# Shaping a minibinder against a bacterial toxin-antitoxin protein

How does a small helical protein grip a surface where greasy side chains sit among charges and polar backbone? It has to cover the hydrophobic groups without stranding the polar ones away from water. That was the problem posed by our target, the cytotoxic translational repressor of a toxin-antitoxin stability system from Alphaproteobacteria.

The target sequence: MTGTSRFTVSYPAAAQFASLPSAEKSALERLFASDEIDRPTTTKPTGDGRFVSRLGGKRVLWRRESRDGRPEILSIVDHSFVQA

The starting design, a 70-residue minibinder: MSKKIKKLIDKLLKKYSKEYDLSDKEKEAFRTMMKNVVEVFGLSPKKVEKNGKKIAKKFDKYRKVLKKNQ

A model of the two together, with the target as the first chain:
């Protein structure tokens, strides 16, 4: 599965998405299905039409596709990628 | 993204594409993942160097998950 009715998942992010626990996959679907995705406490723009949103302890990089405006997930990462 | 970080990503890609025997599609996915991690966390060149191996190891784990599902 490379996405849902609420978002698509880019090829670089597909493994990250597939590796999410079920609860986090469901939370991600609810995030894009609700007004929460648009809240400034949840989502911050990065420039160039991209956004970073919180998903529990993770960060989700995404953009709106030019074809249909549907969210496309570009990356799902946490702090284990970047230690001091 | 700075020129220095692009060069570091290219260096990491060359090293780990050989080590993990990455396909062309996997090489481009690795490059994209590195760029995205840099952007999400605002990594400096020093942090890219420091964390490059860990990020590459996570990529290898993720691509193996994808291969299992085919």
């Amino acid at each position: 599965m490379t996405g849902t009715s609420r978002f698509t998942v880019s090829y670089p992010a597909a493994a990250q998405f597939a590796s999410l626990p079920s609860a986090e996959k469901s939370a991600l679907e609810r995030l894009f299905a609700s007004d929460e995705i648009d809240r400034p406490t949840t989502t911050k723009p990065t420039g160039d039409g991209r956004f970073v949103s919180r998903l529990g302890g993770k960060r989700v990089l995404w953009r709106r596709e030019s074809r249909d405006g549907r969210p496309e997930i570009l990356s799902i990462v946490d702090h284990s990628f970047v230690q001091a | 993204m700075s020129k220095k970080i692009k060069k570091l990503i290219d260096k990491l890609l060359k090293k780990y594409s050989k080590e993990y025997d990455l396909s062309d599609k996997e090489k481009e996915a690795f490059r994209t993942m590195m760029k995205n991690v840099v952007e999400v966390f605002g990594l400096s060149p020093k942090k890219v160097e420091k964390n490059g191996k860990k990020i590459a190891k996570k990529f290898d784990k993720y691509r193996k998950v994808l291969k299992k599902n085919q």

All structures and binding effects here were model predictions, and experiments might tell a different story. Each mutation was made in the binder and judged against the baseline, the best design up to that point.

1. What V40Q did to predicted binding was weaken it. In helix 2, valine had rested against target R59, L61 and V77, with a backbone hydrogen bond to R59. The mutant could not be placed reliably, so I can only infer that a longer, polar amide suited this largely greasy spot poorly.

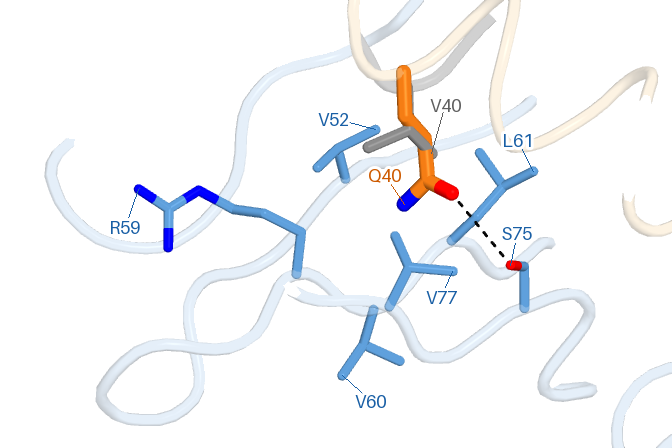
V40Q, with the old side chain in gray, the new one in orange, and target residues including R59, L61 and V77 in blue. In every panel, a dashed line is a polar contact in that particular model; some don't hold up in repeat predictions, and the text doesn't count them.

2. Honestly, the T32L mutant looked like a wash in the predictions. Threonine and leucine both leaned on target P12 from helix 2, so the extra hydrocarbon found no new partner. Binder K35 also came near the like charge of target R50. Threonine stayed.

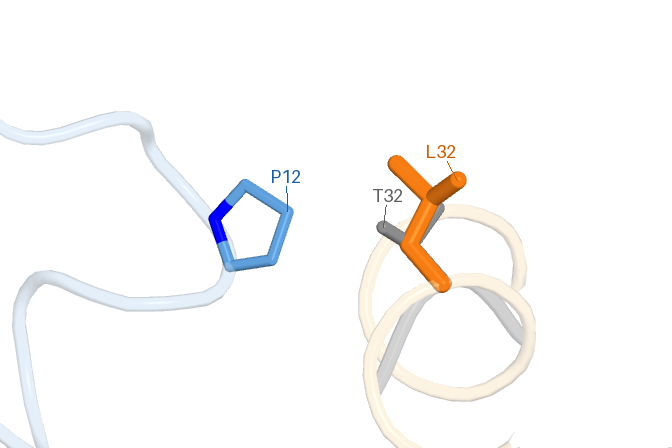
T32L beside target P12.

3. A29G probably made no difference to modelled binding. Removing this helix 2 methyl group gave up packing on target Y11 and P12, and binder Y62 slipped off target S19. Those contacts apparently contributed little as they stood, and the baseline kept alanine.

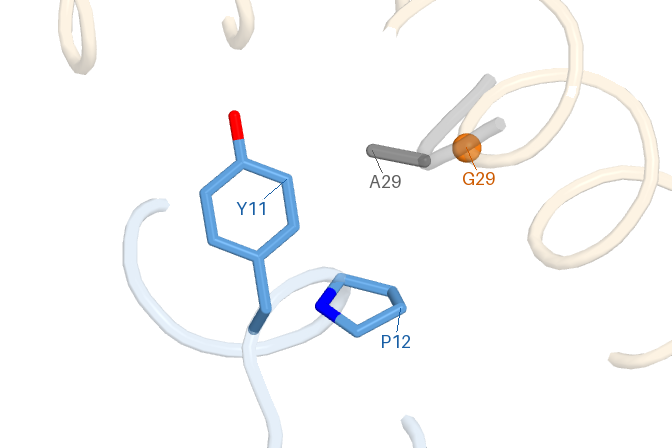
A29G with target Y11 and P12.

4. With V65L, the computed complex seemed just as tightly bound. Either side chain merely grazed target S19 from helix 3, so there was presumably little for the extra carbon to bury. The mutation was dropped.

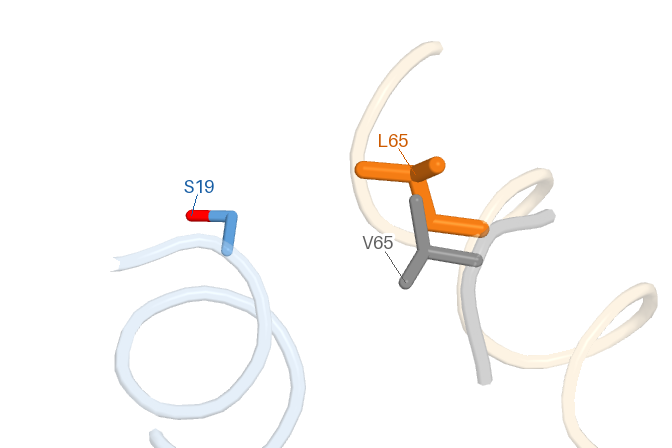
V65L near target S19.

5. With N36M in place, the binder was expected to bind equally well. In helix 2, asparagine had touched target L61 and S75 and hydrogen-bonded to the L74 backbone. Methionine lost that bond but added target R59, V60 and V77, and binder V37 also reached V77. Meanwhile, binder E39 lost its salt bridge to target R50, and binder V40 and F41 came off target L61 and R59, respectively. Gains and losses may have cancelled, and asparagine remained.

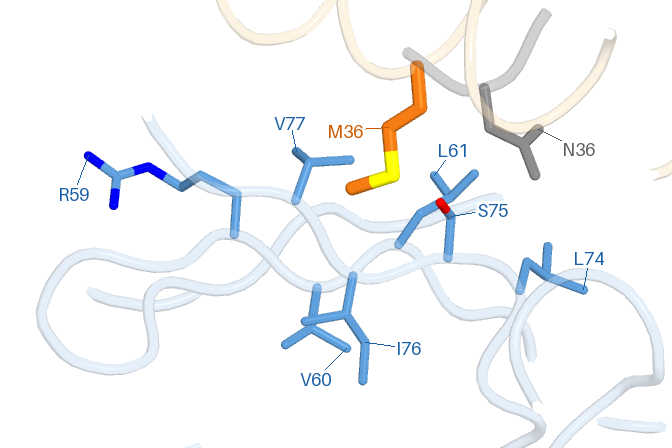
N36M among target R59, V60, L61, L74, S75 and V77.

6. For K54S, the predicted verdict was neutral. The helix 3 lysine had lain against target F81, whereas the short serine only brushed S80 and F81. Lysine's packing seemed dispensable, but with nothing gained, the baseline stood.

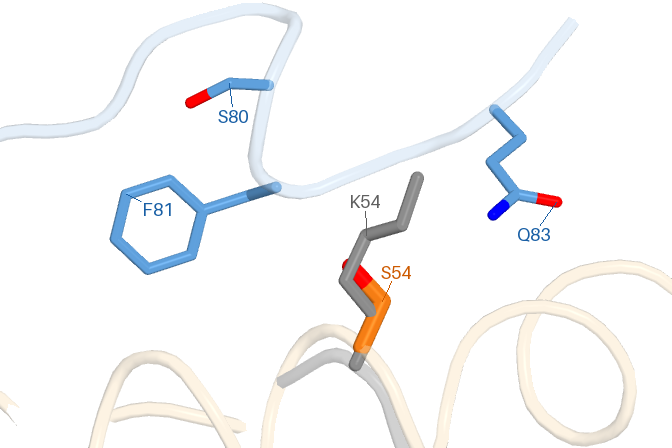
K54S with target S80, F81 and Q83.

7. What K50R did to computed binding was leave it as it was. From helix 3, lysine had touched target A84 and hydrogen-bonded to its backbone. Arginine only skimmed target Q83, and binder V40 lost target L61. Perhaps a bond to the very end of a chain was worth little. Lysine was retained.

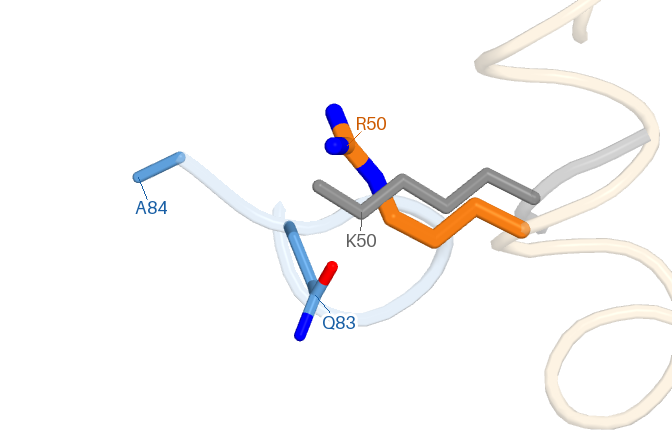
K50R near target Q83 and A84.

8. Frankly, the P45E mutant looked like a tie in the model. Neither proline nor glutamate made lasting contact with the target from this spot in helix 3, which probably explained the indifference. The baseline did not change.

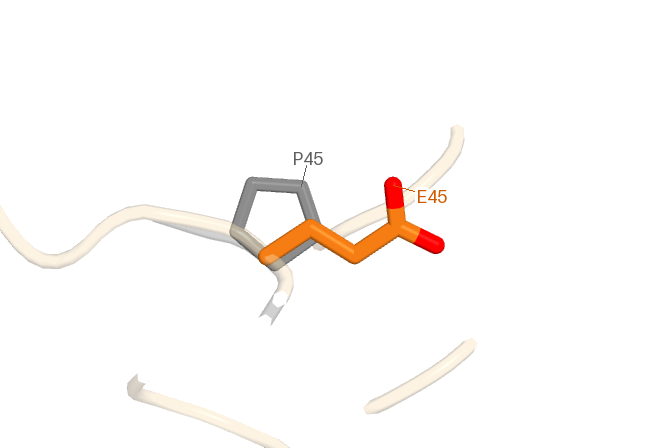
P45E, with no target residue close enough to be drawn.

9. Y62L probably left predicted binding unchanged. The helix 3 tyrosine had spanned target A15, Q16, S19 and F81, while leucine kept only A15 and Q16. The ring's longer reach therefore appeared optional, though tyrosine stayed.

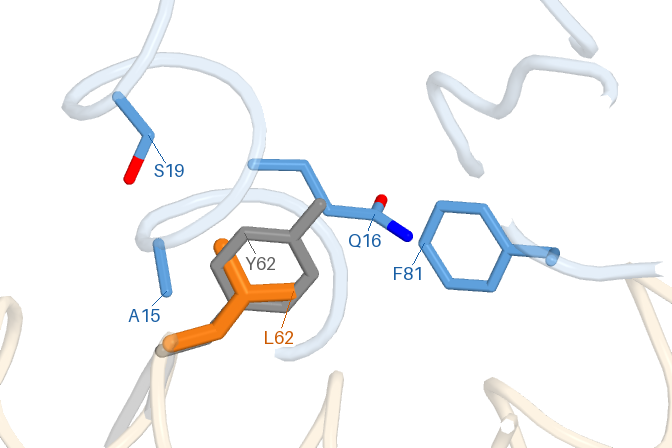
Y62L with target A15, Q16, S19 and F81.

10. With L66M, the modelled complex seemed neither tighter nor looser. This helix 3 position held on to target A15 and traded A14 for Y11, while binder A29 lost target P12. It looked like an even exchange of hydrophobic contacts and was not adopted.

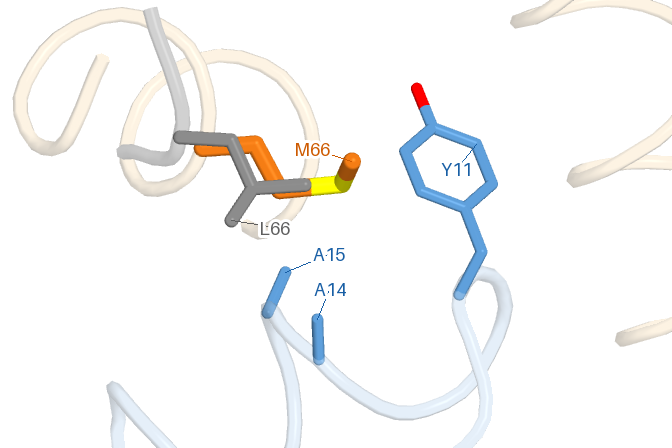
L66M beside target Y11, A14 and A15.

11. Once M33F was made, the binder was predicted to bind better. Methionine in helix 2 had touched target F81, and phenylalanine reached Q16 as well. Binder E39 gained target L61, although binder A29 lost target P12. A rigid aromatic ring plausibly fitted against F81 better than a flexible chain did. This mutant became the baseline.

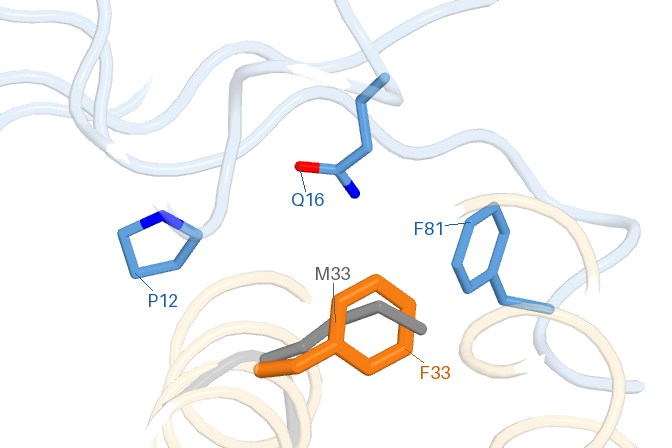
M33F with target P12, Q16 and F81.

12. For N36Q, the computed verdict was unfavorable. Asparagine had nestled against target L61 and S75 while bonding to the L74 backbone, and the mutant gave no trustworthy pose. An extra methylene may have misplaced the amide without supplying the hydrophobic compensation that methionine had offered. Asparagine stayed.

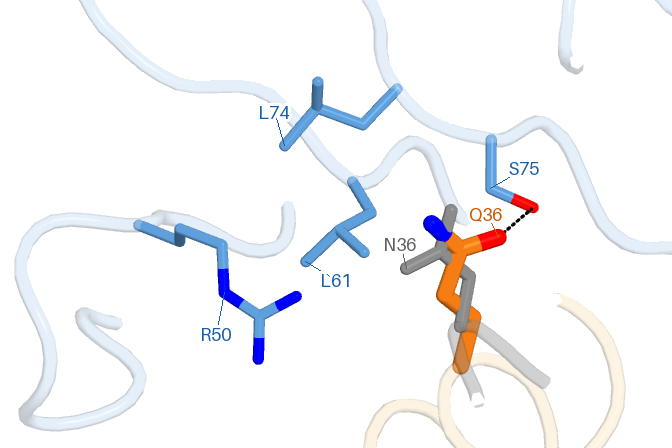
N36Q among target R50, L61, L74 and S75.

13. What F41N did to predicted binding was weaken it severely. The helix 2 ring had covered target R59, V77, D78, H79 and V82. The mutant's placement was too uncertain to read contacts from, but a small polar amide presumably could not replace so broad a nonpolar surface. It was discarded.

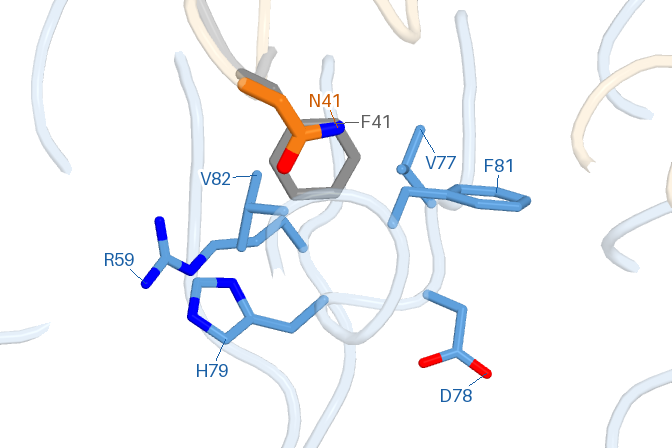
F41N with target R59, V77, D78, H79 and V82.

14. Honestly, the K54R mutant looked like an improvement in the predictions. Where lysine had met only target F81, arginine lay along F81, V82 and Q83. The charge was unchanged, so the benefit probably came from the longer reach and flat guanidinium group, which neither lysine nor serine offered. R54 joined F33 in the baseline.

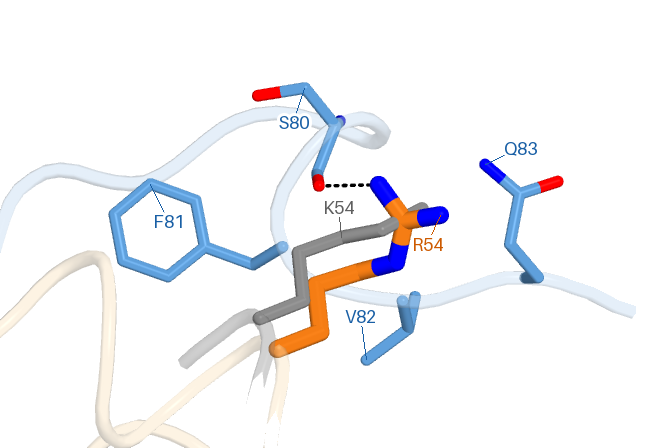
K54R alongside target S80, F81, V82 and Q83.

15. K58A probably impaired binding, and the predicted loss was large. The helix 3 lysine had hydrogen-bonded to target S80 and pressed against S80 and F81, whereas alanine kept only F81. Binder V37 and E39 also lost target F81 and L61, respectively, though binder I55 gained target V82. I would infer that the link to S80 helped seat the wider interface. Lysine stayed.

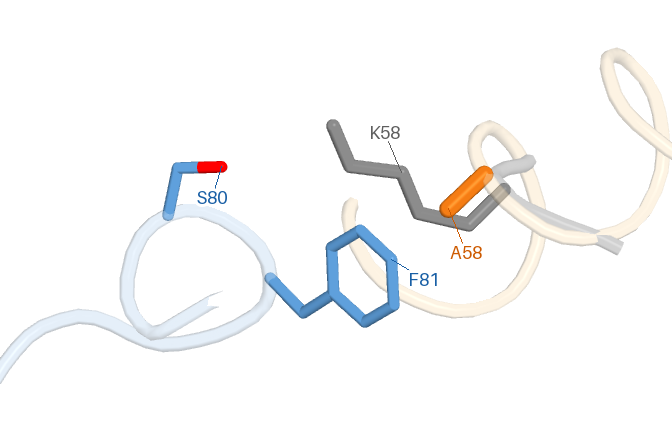
K58A with target S80 and F81.

16. With R54Y, the modelled complex seemed far more loosely bound. Tyrosine kept target F81 and Q83 and even added a hydrogen bond to the S80 backbone, but it lost V82, and binder V40 lost target V52. A stiff ring may have followed this stretch poorly, though the contacts did not explain so large a drop. Arginine remained.

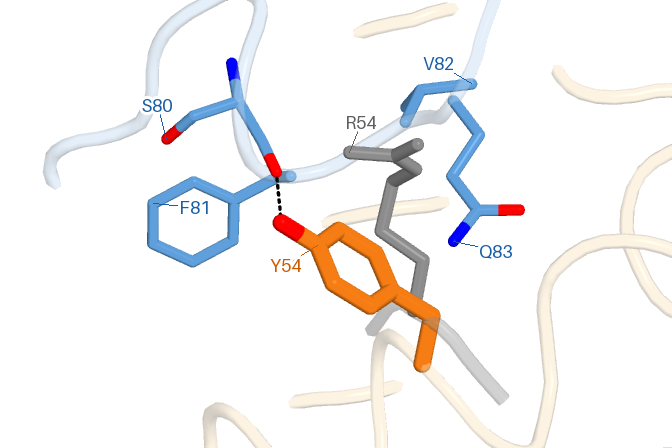
R54Y alongside target S80, F81, V82 and Q83.

17. Once F33L was made, the binder was expected to bind worse. Leucine kept target F81 but not Q16. Binder A29 regained target P12, while binder E39 left target L61 and approached the like charge of target D48. As with methionine, hydrophobicity alone seemed a poor substitute for the ring, so phenylalanine stayed.

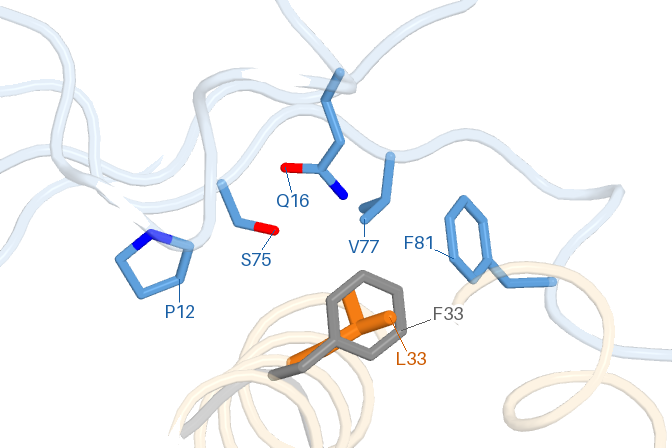
F33L with target P12, Q16 and F81.

18. For F33Y, the predicted verdict was strongly unfavorable. Tyrosine also held target F81 and lost Q16, and binder R54 came away from target V82. The only chemical addition was a hydroxyl, which may have been crowded or buried without a partner. The baseline was kept.

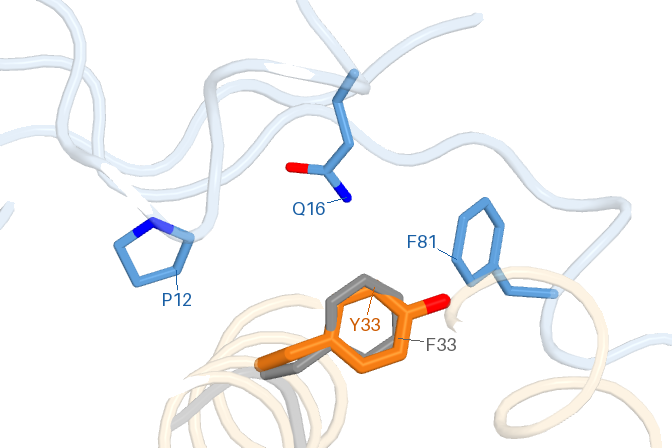
F33Y with target P12, Q16 and F81.

19. A29L probably improved binding, and by a wide computed margin. Alanine by now only grazed target Y11, whereas leucine settled onto Y11 and P12. Binder Q70 gained a hydrogen bond to Y11, although binder F41 and Y62 lost target D78 and F81, respectively. Leucine plausibly filled a space that alanine and glycine were both too small to fill. The mutation was carried forward.

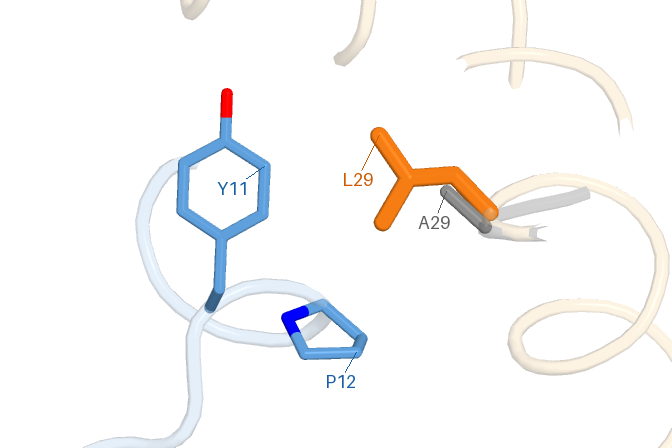
A29L with target Y11 and P12.

The best design combined A29L, M33F and K54R. It had a confidently modelled interface and was predicted to bind far better than the start.

Its sequence: MSKKIKKLIDKLLKKYSKEYDLSDKEKELFRTFMKNVVEVFGLSPKKVEKNGKRIAKKFDKYRKVLKKNQ

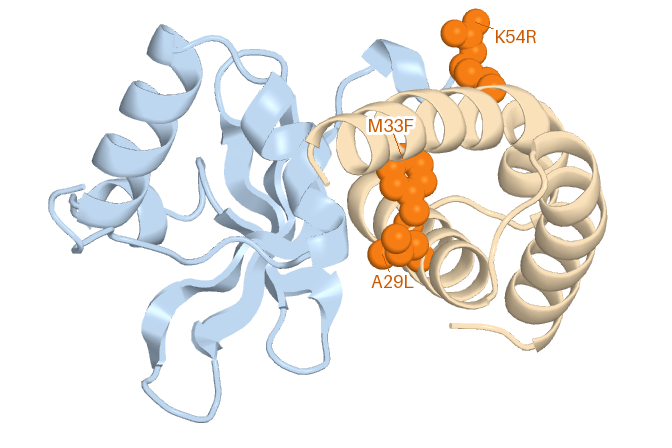
The whole final complex, with the target in pale blue, the binder in pale orange, and the side chains from A29L, M33F and K54R as orange spheres.

So what did this target want? Along binder helix 2, the predictions favored well-fitted hydrophobic side chains: leucine at 29 against target Y11 and P12, phenylalanine at 33 against target F81, valine at 40 against target L61 and V77, and phenylalanine at 41 across target R59, V77 and V82. Position 36 accepted either asparagine's hydrogen bond to the target backbone or methionine's broader packing. On helix 3, they favored long, basic side chains, with arginine at 54 lying on target F81 and V82 and lysine at 58 bonding to target S80.

The mutations tried at binder positions 32, 45, 50, 62, 65 and 66 made little difference. What the predictions argued against was glutamine at 36 or 40, leucine at 33 and, most strongly, tyrosine at 33 or 54, asparagine at 41, or trimming 58 to alanine.